Client: The target is Methyltransferase type 11 from Pseudomonadota.

Target sequence: MKASVYTRPNKPKFISRRRRDVPPLQSAPALQKPVVVHKGTECHVTRADIAARMVEYLQADGNYNTLEPSAGTGALVSALLQSGHSSAEICAVELHHELAAQVRRLSVPVIQECFLEYAERVRGKVEFPRIIMNPPFSKVRAHIRAALSLLGRNGHATRPVLVALVPVTFEHEGSETVEHLPDDAFAACKVRTKIIRIVGA

Starting minibinder: MTLAEKLAAALREEIAADDLEILVEEDEDGDIVVTITVDGVEWSGLAQDNSEDEEYYEYNVFLDEEDDGETLYLDVRFER

A model of the two together, with the target as the first chain:
């Protein structure tokens, strides 16, 4: 399957490496259309064992309202449910219709919106005492900052906790690296990643 | 050549396009921001350092197509 982390069903084109032997023009004024074939869509799918460890680092035993800001296929949502979280205490955000529908089949409410837009809209109005995320690496800093803007005690005495899977070179003041992942943690790509934990105020 | 110039050159070798615009910049947070335009369609995102070699850089480049389209991963390797 030649797709990104997720593929919209009507996507019309691919990016491919330029080739020296590109076929000659067959008719004027037809131009050879470049196509870039992308790789690595599976590098963003969270393995079940990694997801389970991320839930352990979250320390969400109890009735903590928990946000998954970019649910994708729902691996982290599934890990939360398997750890004993109530589906009523899980909030997922996923922009793409097919993925959002997949997550809704887990009986978890899904906000179908860009997370960055959702966070800006609700900042100062809602808080999540727990946030667990595998953000798109194209926008990893923006997603972490948006998630932190929603991190708060929400009436709990315990400090709120964010757990995220990020590239190994990602730095944020106050983050703790809790695990480095092996190079083969993702099926289709060699990317060096780590799990970080951020404890809010 | 700067790192940004070398990365842009490496990306140009990886992408098959006649009309290709590439911009590589470091932002205020120190992130390496990549913008490419292929056939009038903009892709943007971040390049993450994945280097392990003293002679070569290796970067993972994660790009989103404009208008909530596809995502793209490129692994590029170039001389330090």
């Amino acid at each position: 399957m030649k797709a990104s982390v997720y593929t919209r069903p009507n996507k019309p084109k691919f990016i491919s490496r330029r080739r020296r032997d590109v076929p000659p023009l067959q008719s004027a004024p037809a131009l050879q259309k470049p196509v870039v074939v992308h790789k690595g869509t599976e590098c963003h799918v969270t393995r079940a064992d990694i997801a389970a460890r991320m839930v352990e680092y979250l320390q969400a035993d109890g009735n903590y309202n928990t946000l998954e800001p970019s649910a994708g296929t729902g691996a982290l949502v599934s890990a939360l449910l398997q750890s004993g979280h109530s589906s009523a205490e899980i909030c997922a955000v996923e922009l793409h219709h097919e993925l959002a529908a997949q997550v809704r089949r887990l009986s978890v409410p899904v906000i179908q919106e860009c997370f960055l837009e959702y966070a800006e809209r609700v900042r100062g109005k809602v808080e999540f005492p727990r946030i667990i995320m595998n953000p798109p690496f194209s926008k990893v800093r923006a997603h972490i900052r948006a998630a932190l803007s929603l991190l708060g005690r929400n009436g709990h005495a315990t400090r709120p906790v964010l757990v995220a899977l990020v590239p190994v070179t990602f730095e944020h003041e106050g983050s703790e690296t809790v695990e480095h992942l092996p190079d083969d943690a993702f099926a289709a790509c060699k990317v060096r990643t780590k799990i970080i934990r951020i404890v809010g105020a | 050549m700067t790192l940004a110039e070398k990365l842009a050159a490496a990306l140009r070798e990886e992408i098959a396009a006649d009309d290709l615009e590439i911009l590589v910049e470091e932002d205020e947070d120190g992130d390496i921001v990549v913008t490419i335009t292929v056939d009038g369609v903009e892709w943007s995102g971040l390049a993450q350092d994945n280097s392990e070699d003293e002679e070569y850089y290796e970067y993972n480049v994660f790009l989103d197509e404009e208008d909530d389209g596809e995502t793209l991963y490129l692994d590029v390797r170039f001389e330090r």

Consultant: All structures and binding effects here are computed, not measured.

Client: What does D68E do in the first round?

Consultant: It is predicted to be very harmful. The binder's loop residue D68 rests against target L95 and hydrogen-bonds through its backbone to target R8. With glutamate, no reliable pose emerges, so the cause is unclear. The starting design remains the running best.

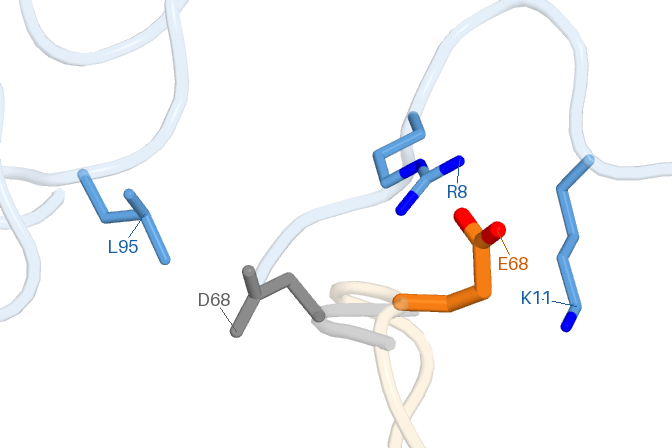
D68E laid onto the earlier pose, with the old side chain gray, the new one orange and target R8, K11 and L95 blue. Here and below, any dashes link polar atoms that lie close in one sampled model; the text goes by what most predictions agree on, which may be fewer bonds.

Client: And D29F with R77K?

Consultant: The pair is predicted to stabilize the complex and becomes the running best. In a binder loop, F29 gives up a salt bridge to target R145 but lies against both R141 and R145, whose flat charged groups can suit an aromatic ring. Binder position 77 has no lasting contact either way, though neither mutation is tested alone.

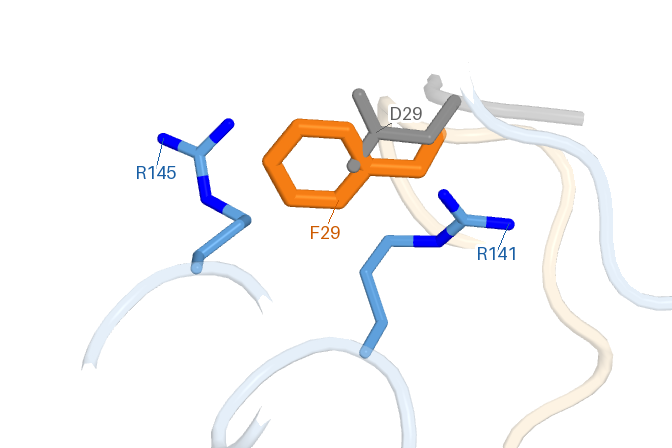
D29F beside target R141 and R145.

Client: How about E13D, N50T and L72K?

Consultant: Together they are predicted to destabilize the complex greatly. The binder's loop residue N50 hydrogen-bonds to target K190 and R192, whereas T50 only grazes R192, a plausible cost. Binder position 72 moves from target V35 to F14, and position 13 loses a faint contact.

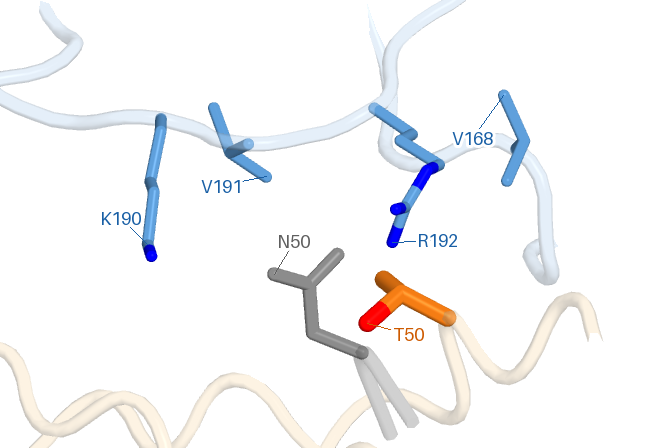
N50T near target K190, V191 and R192.

Client: What happens with Q48F?

Consultant: This mutation is predicted to be helpful and is carried forward. On binder strand 3, glutamine hydrogen-bonds to the backbone of target F137 and touches P167. Phenylalanine nestles among F137, V140 and P167, suggesting that nonpolar packing is worth more here than that bond.

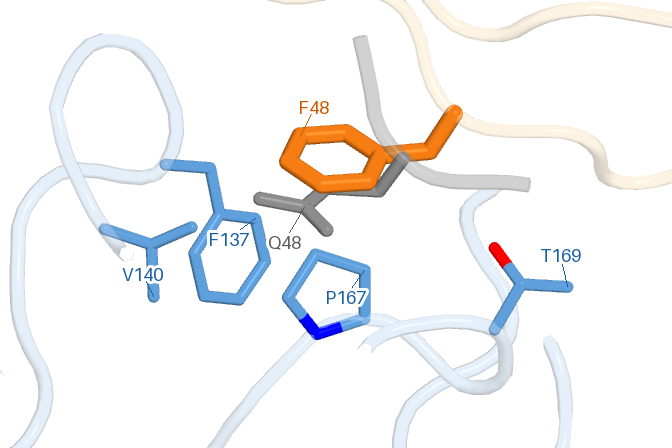
Q48F among target F137, V140 and P167.

Client: And F48Y, D49N and E65L?

Consultant: They are predicted to be very harmful, so F48 stays. Tyrosine regains the hydrogen bond to target F137 but loses V140, perhaps because its hydroxyl suits this nonpolar patch poorly. Binder N49 and L65 hardly reach the target, but may share the blame.

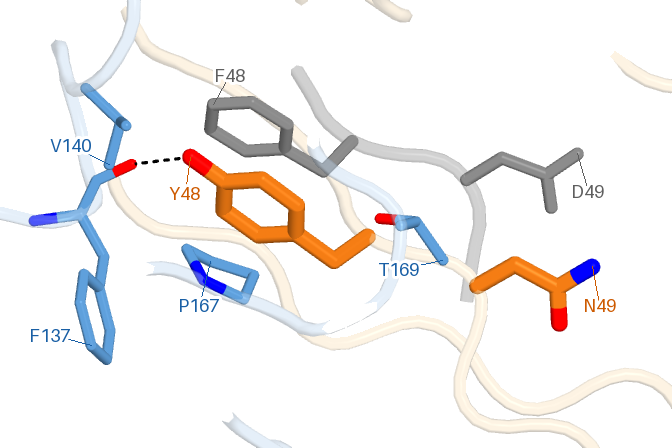
F48Y and D49N with target F137, V140, P167 and T169.

Client: What about E14S, E52N and E70D?

Consultant: The set is predicted to be harmless but brings no gain, and is dropped. Binder positions 14 and 52 lose salt bridges to target R17 and R192, while D70 on strand 5 gains one to target K11. These changes may offset each other.

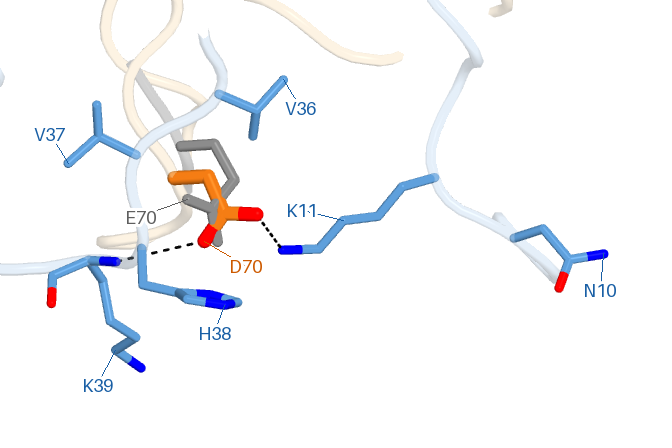
E70D near target K11, V36, H38 and K39.

Client: How do D49E, N50D and E52R fare?

Consultant: They are predicted to stabilize the complex, giving a new running best. The backbone of binder E49 hydrogen-bonds to target T169. In the adjoining loop, D50 takes over the salt bridge to target R192 from position 52, where arginine now pairs with target D183 despite the like charge of R192 nearby. Better charge matching is plausible, but no mutation is isolated.

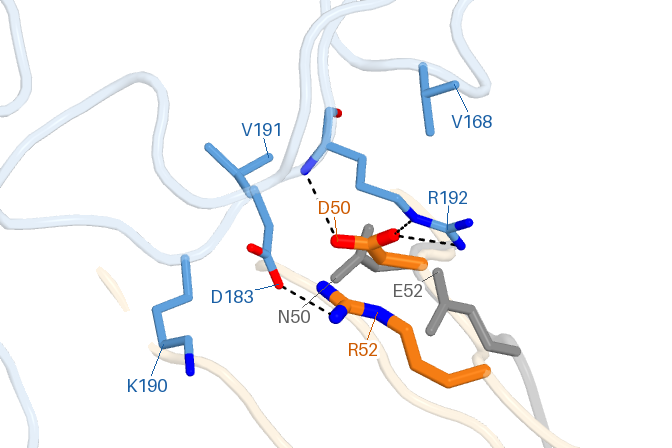
N50D and E52R beside target D183 and R192.

Client: What does R12Y do?

Consultant: It is predicted to be neutral and is not kept. On binder helix 1, arginine only brushes target R18. Tyrosine lies against target Y6 and R8, but the pose shifts and binder R52 loses its salt bridge, possibly cancelling the gain.

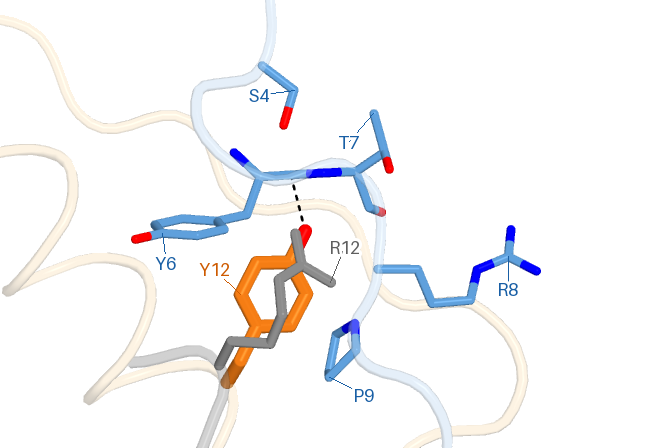
R12Y near target Y6 and R8.

Client: And F62L?

Consultant: This single mutation is predicted to destabilize the complex severely. F62 on binder strand 4 spans target F137, S138 and V191, while leucine reaches only S138. Binder E49 and D50 also lose hydrogen bonds, so the ring probably helps seat the surrounding interface.

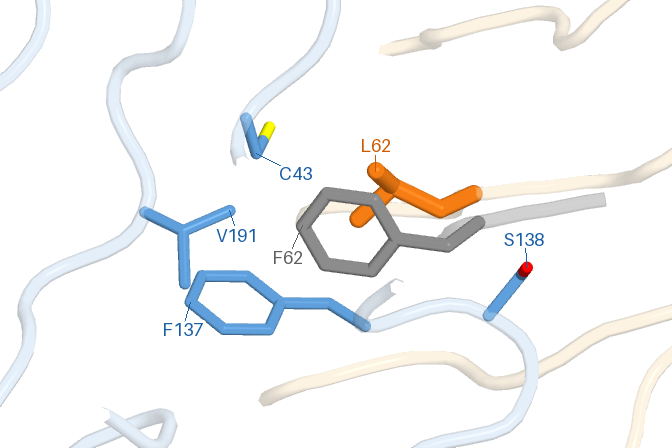
F62L with target F137, S138 and V191.

Client: What comes of F48L, E70Y and Y73P?

Consultant: The combination is predicted to be very harmful. Binder L48 keeps target P167 but loses V140 and F170, and binder Y70 trades target K13 and H38 for K39. On strand 5, P73 loses tyrosine's hydrogen bond to target K190 and the backbone pairing with target V35. Proline lacks an amide hydrogen, which may explain the broken pairing.

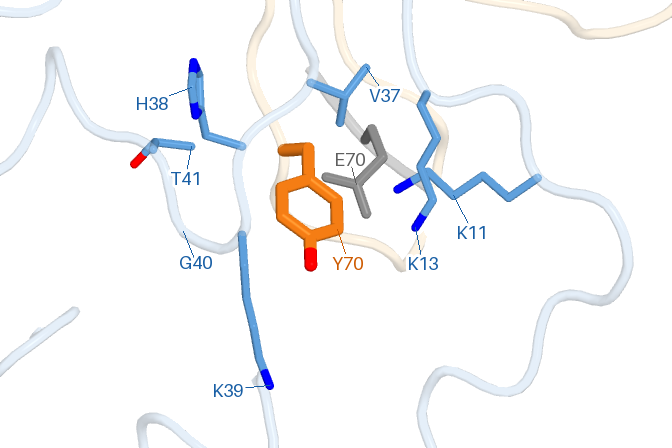
E70Y near target K13, H38 and K39.

Client: And I15Y, L46P and K77M?

Consultant: This round is predicted to be harmful. Binder Y15 replaces glancing contacts with packing against target R17 and P34, binder M77 reaches target P29, and position 46 still touches target S138. The contacts don't explain the loss, though proline may strain strand 3.

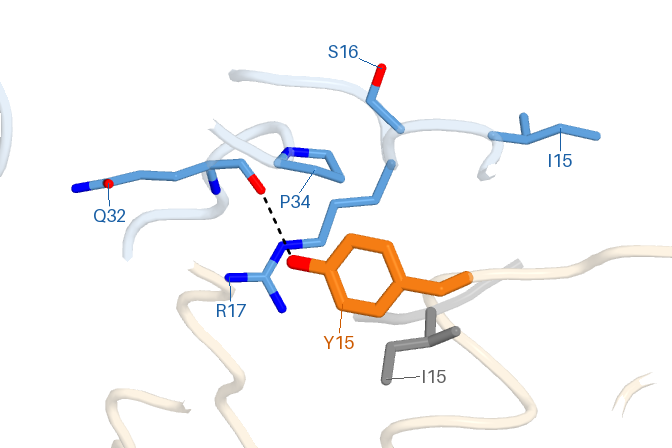
Binder I15Y near target R17 and P34.

Client: How about E13F, G45D and D64P?

Consultant: They are predicted to destabilize the complex greatly, leaving no dependable pose. Beforehand, binder E13 and G45 scarcely meet the target, while D64 on strand 4 hydrogen-bonds to target S138 and forms a salt bridge with K139. Proline's side chain can do neither, making it a suspect.

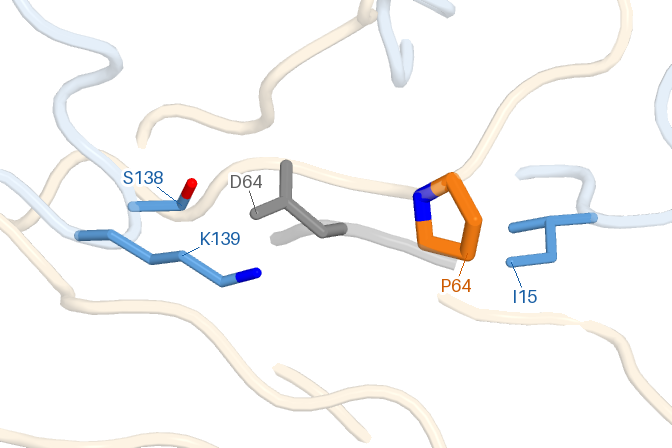
D64P laid onto the earlier pose, near target S138 and K139.

Client: What about F48Y, E49G and F62R?

Consultant: These are predicted to be very harmful, and the binder cannot be placed with confidence. Both phenylalanines that fill nonpolar patches change, as does the residue bonding to target T169. A charge beside target F137 and V191 could be costly, but the effects cannot be separated.

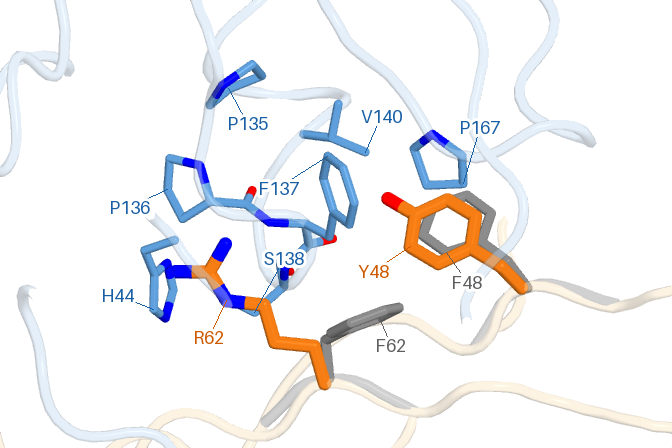
F48Y and F62R laid onto the earlier pose, near target F137, S138, V140 and P167.

Client: And L74M?

Consultant: It is predicted to be harmless, with no benefit, so L74 stays. On binder strand 5, either side chain leans on target P34, apparently doing the same nonpolar job.

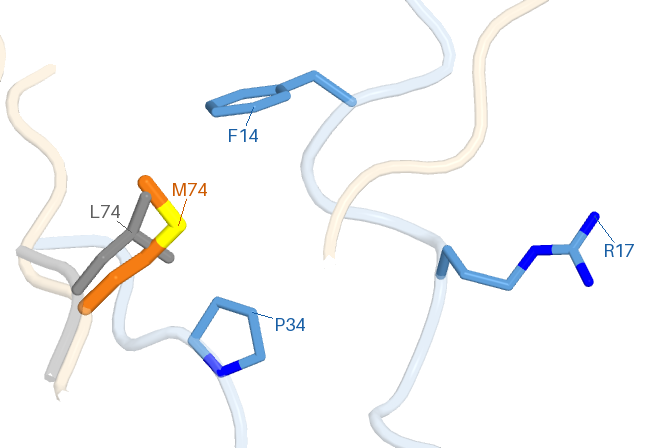
L74M beside target P34.

Client: What do D31N and D50Y do?

Consultant: The pair is predicted to destabilize the complex. The binder loses salt bridges to target R141 and R192, and its F29 leaves the arginines it rested on. N31 now meets target F170 and E171, and Y50 lies along target K190 to R192, but this seemingly fails to replace the charge pairs.

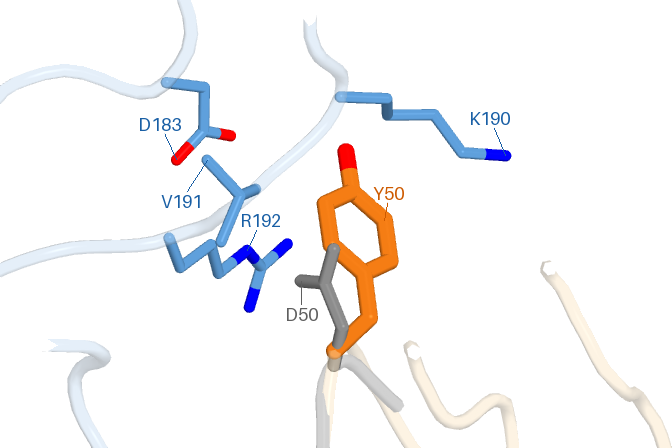
D50Y near target K190, V191 and R192, with the old binder laid onto the new pose.

Client: And V38I?

Consultant: Its effect is predicted to be neutral, and the running best stands. V38 on binder strand 2 touches target F14, while isoleucine holds no lasting contact, suggesting that this interaction matters little.

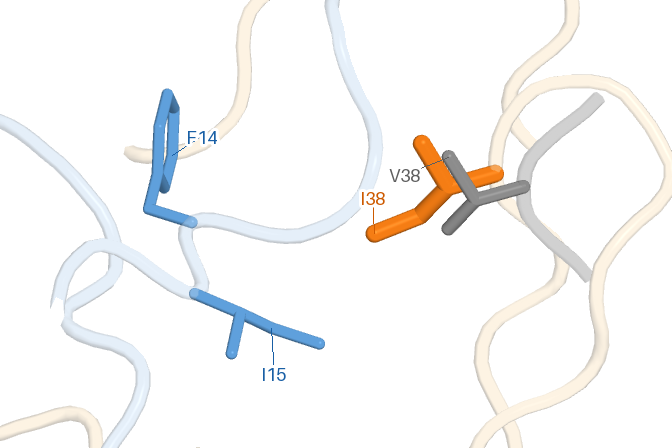
V38I near target F14 and I15.

Client: Which design is best overall?

Consultant: The one carrying D29F, Q48F, D49E, N50D, E52R and R77K. It is predicted to form a far more stable complex than the start, with a confidently modelled interface.

Its sequence: MTLAEKLAAALREEIAADDLEILVEEDEFGDIVVTITVDGVEWSGLAFEDSRDEEYYEYNVFLDEEDDGETLYLDVKFER

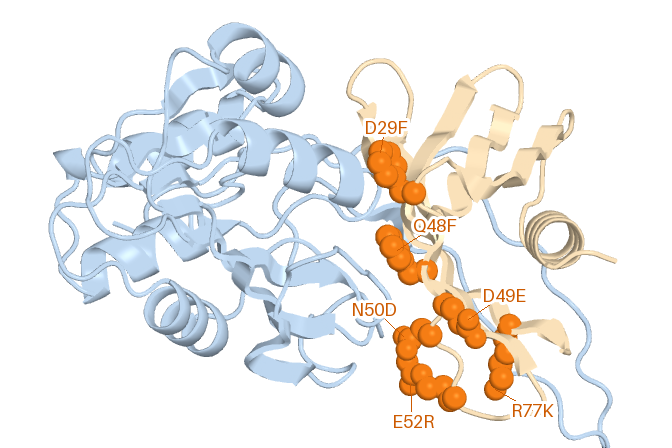
The final complex, with the target pale blue, the binder pale orange and mutated side chains as orange spheres.

Client: So what does this target want from a binder?

Consultant: The predictions most clearly favor phenylalanine at binder position 48, against target V140, P167 and F170, and at 62, against target F137, S138 and V191. Single mutations support both.

On evidence from combined mutations, they also favor an aromatic ring at 29 against target R141 and R145, acidic side chains at 31, 50 and 64 facing target R141, R192 and K139 respectively, and arginine at 52 near target D183. Strand 5 is best left pairing its backbone with target V35 and V37.

They argue against lengthening binder D68 to glutamate and, less certainly, against prolines in the contacting strands or tyrosine or leucine at 48. Extra contacts at the edge bring no predicted gain when established ones are lost.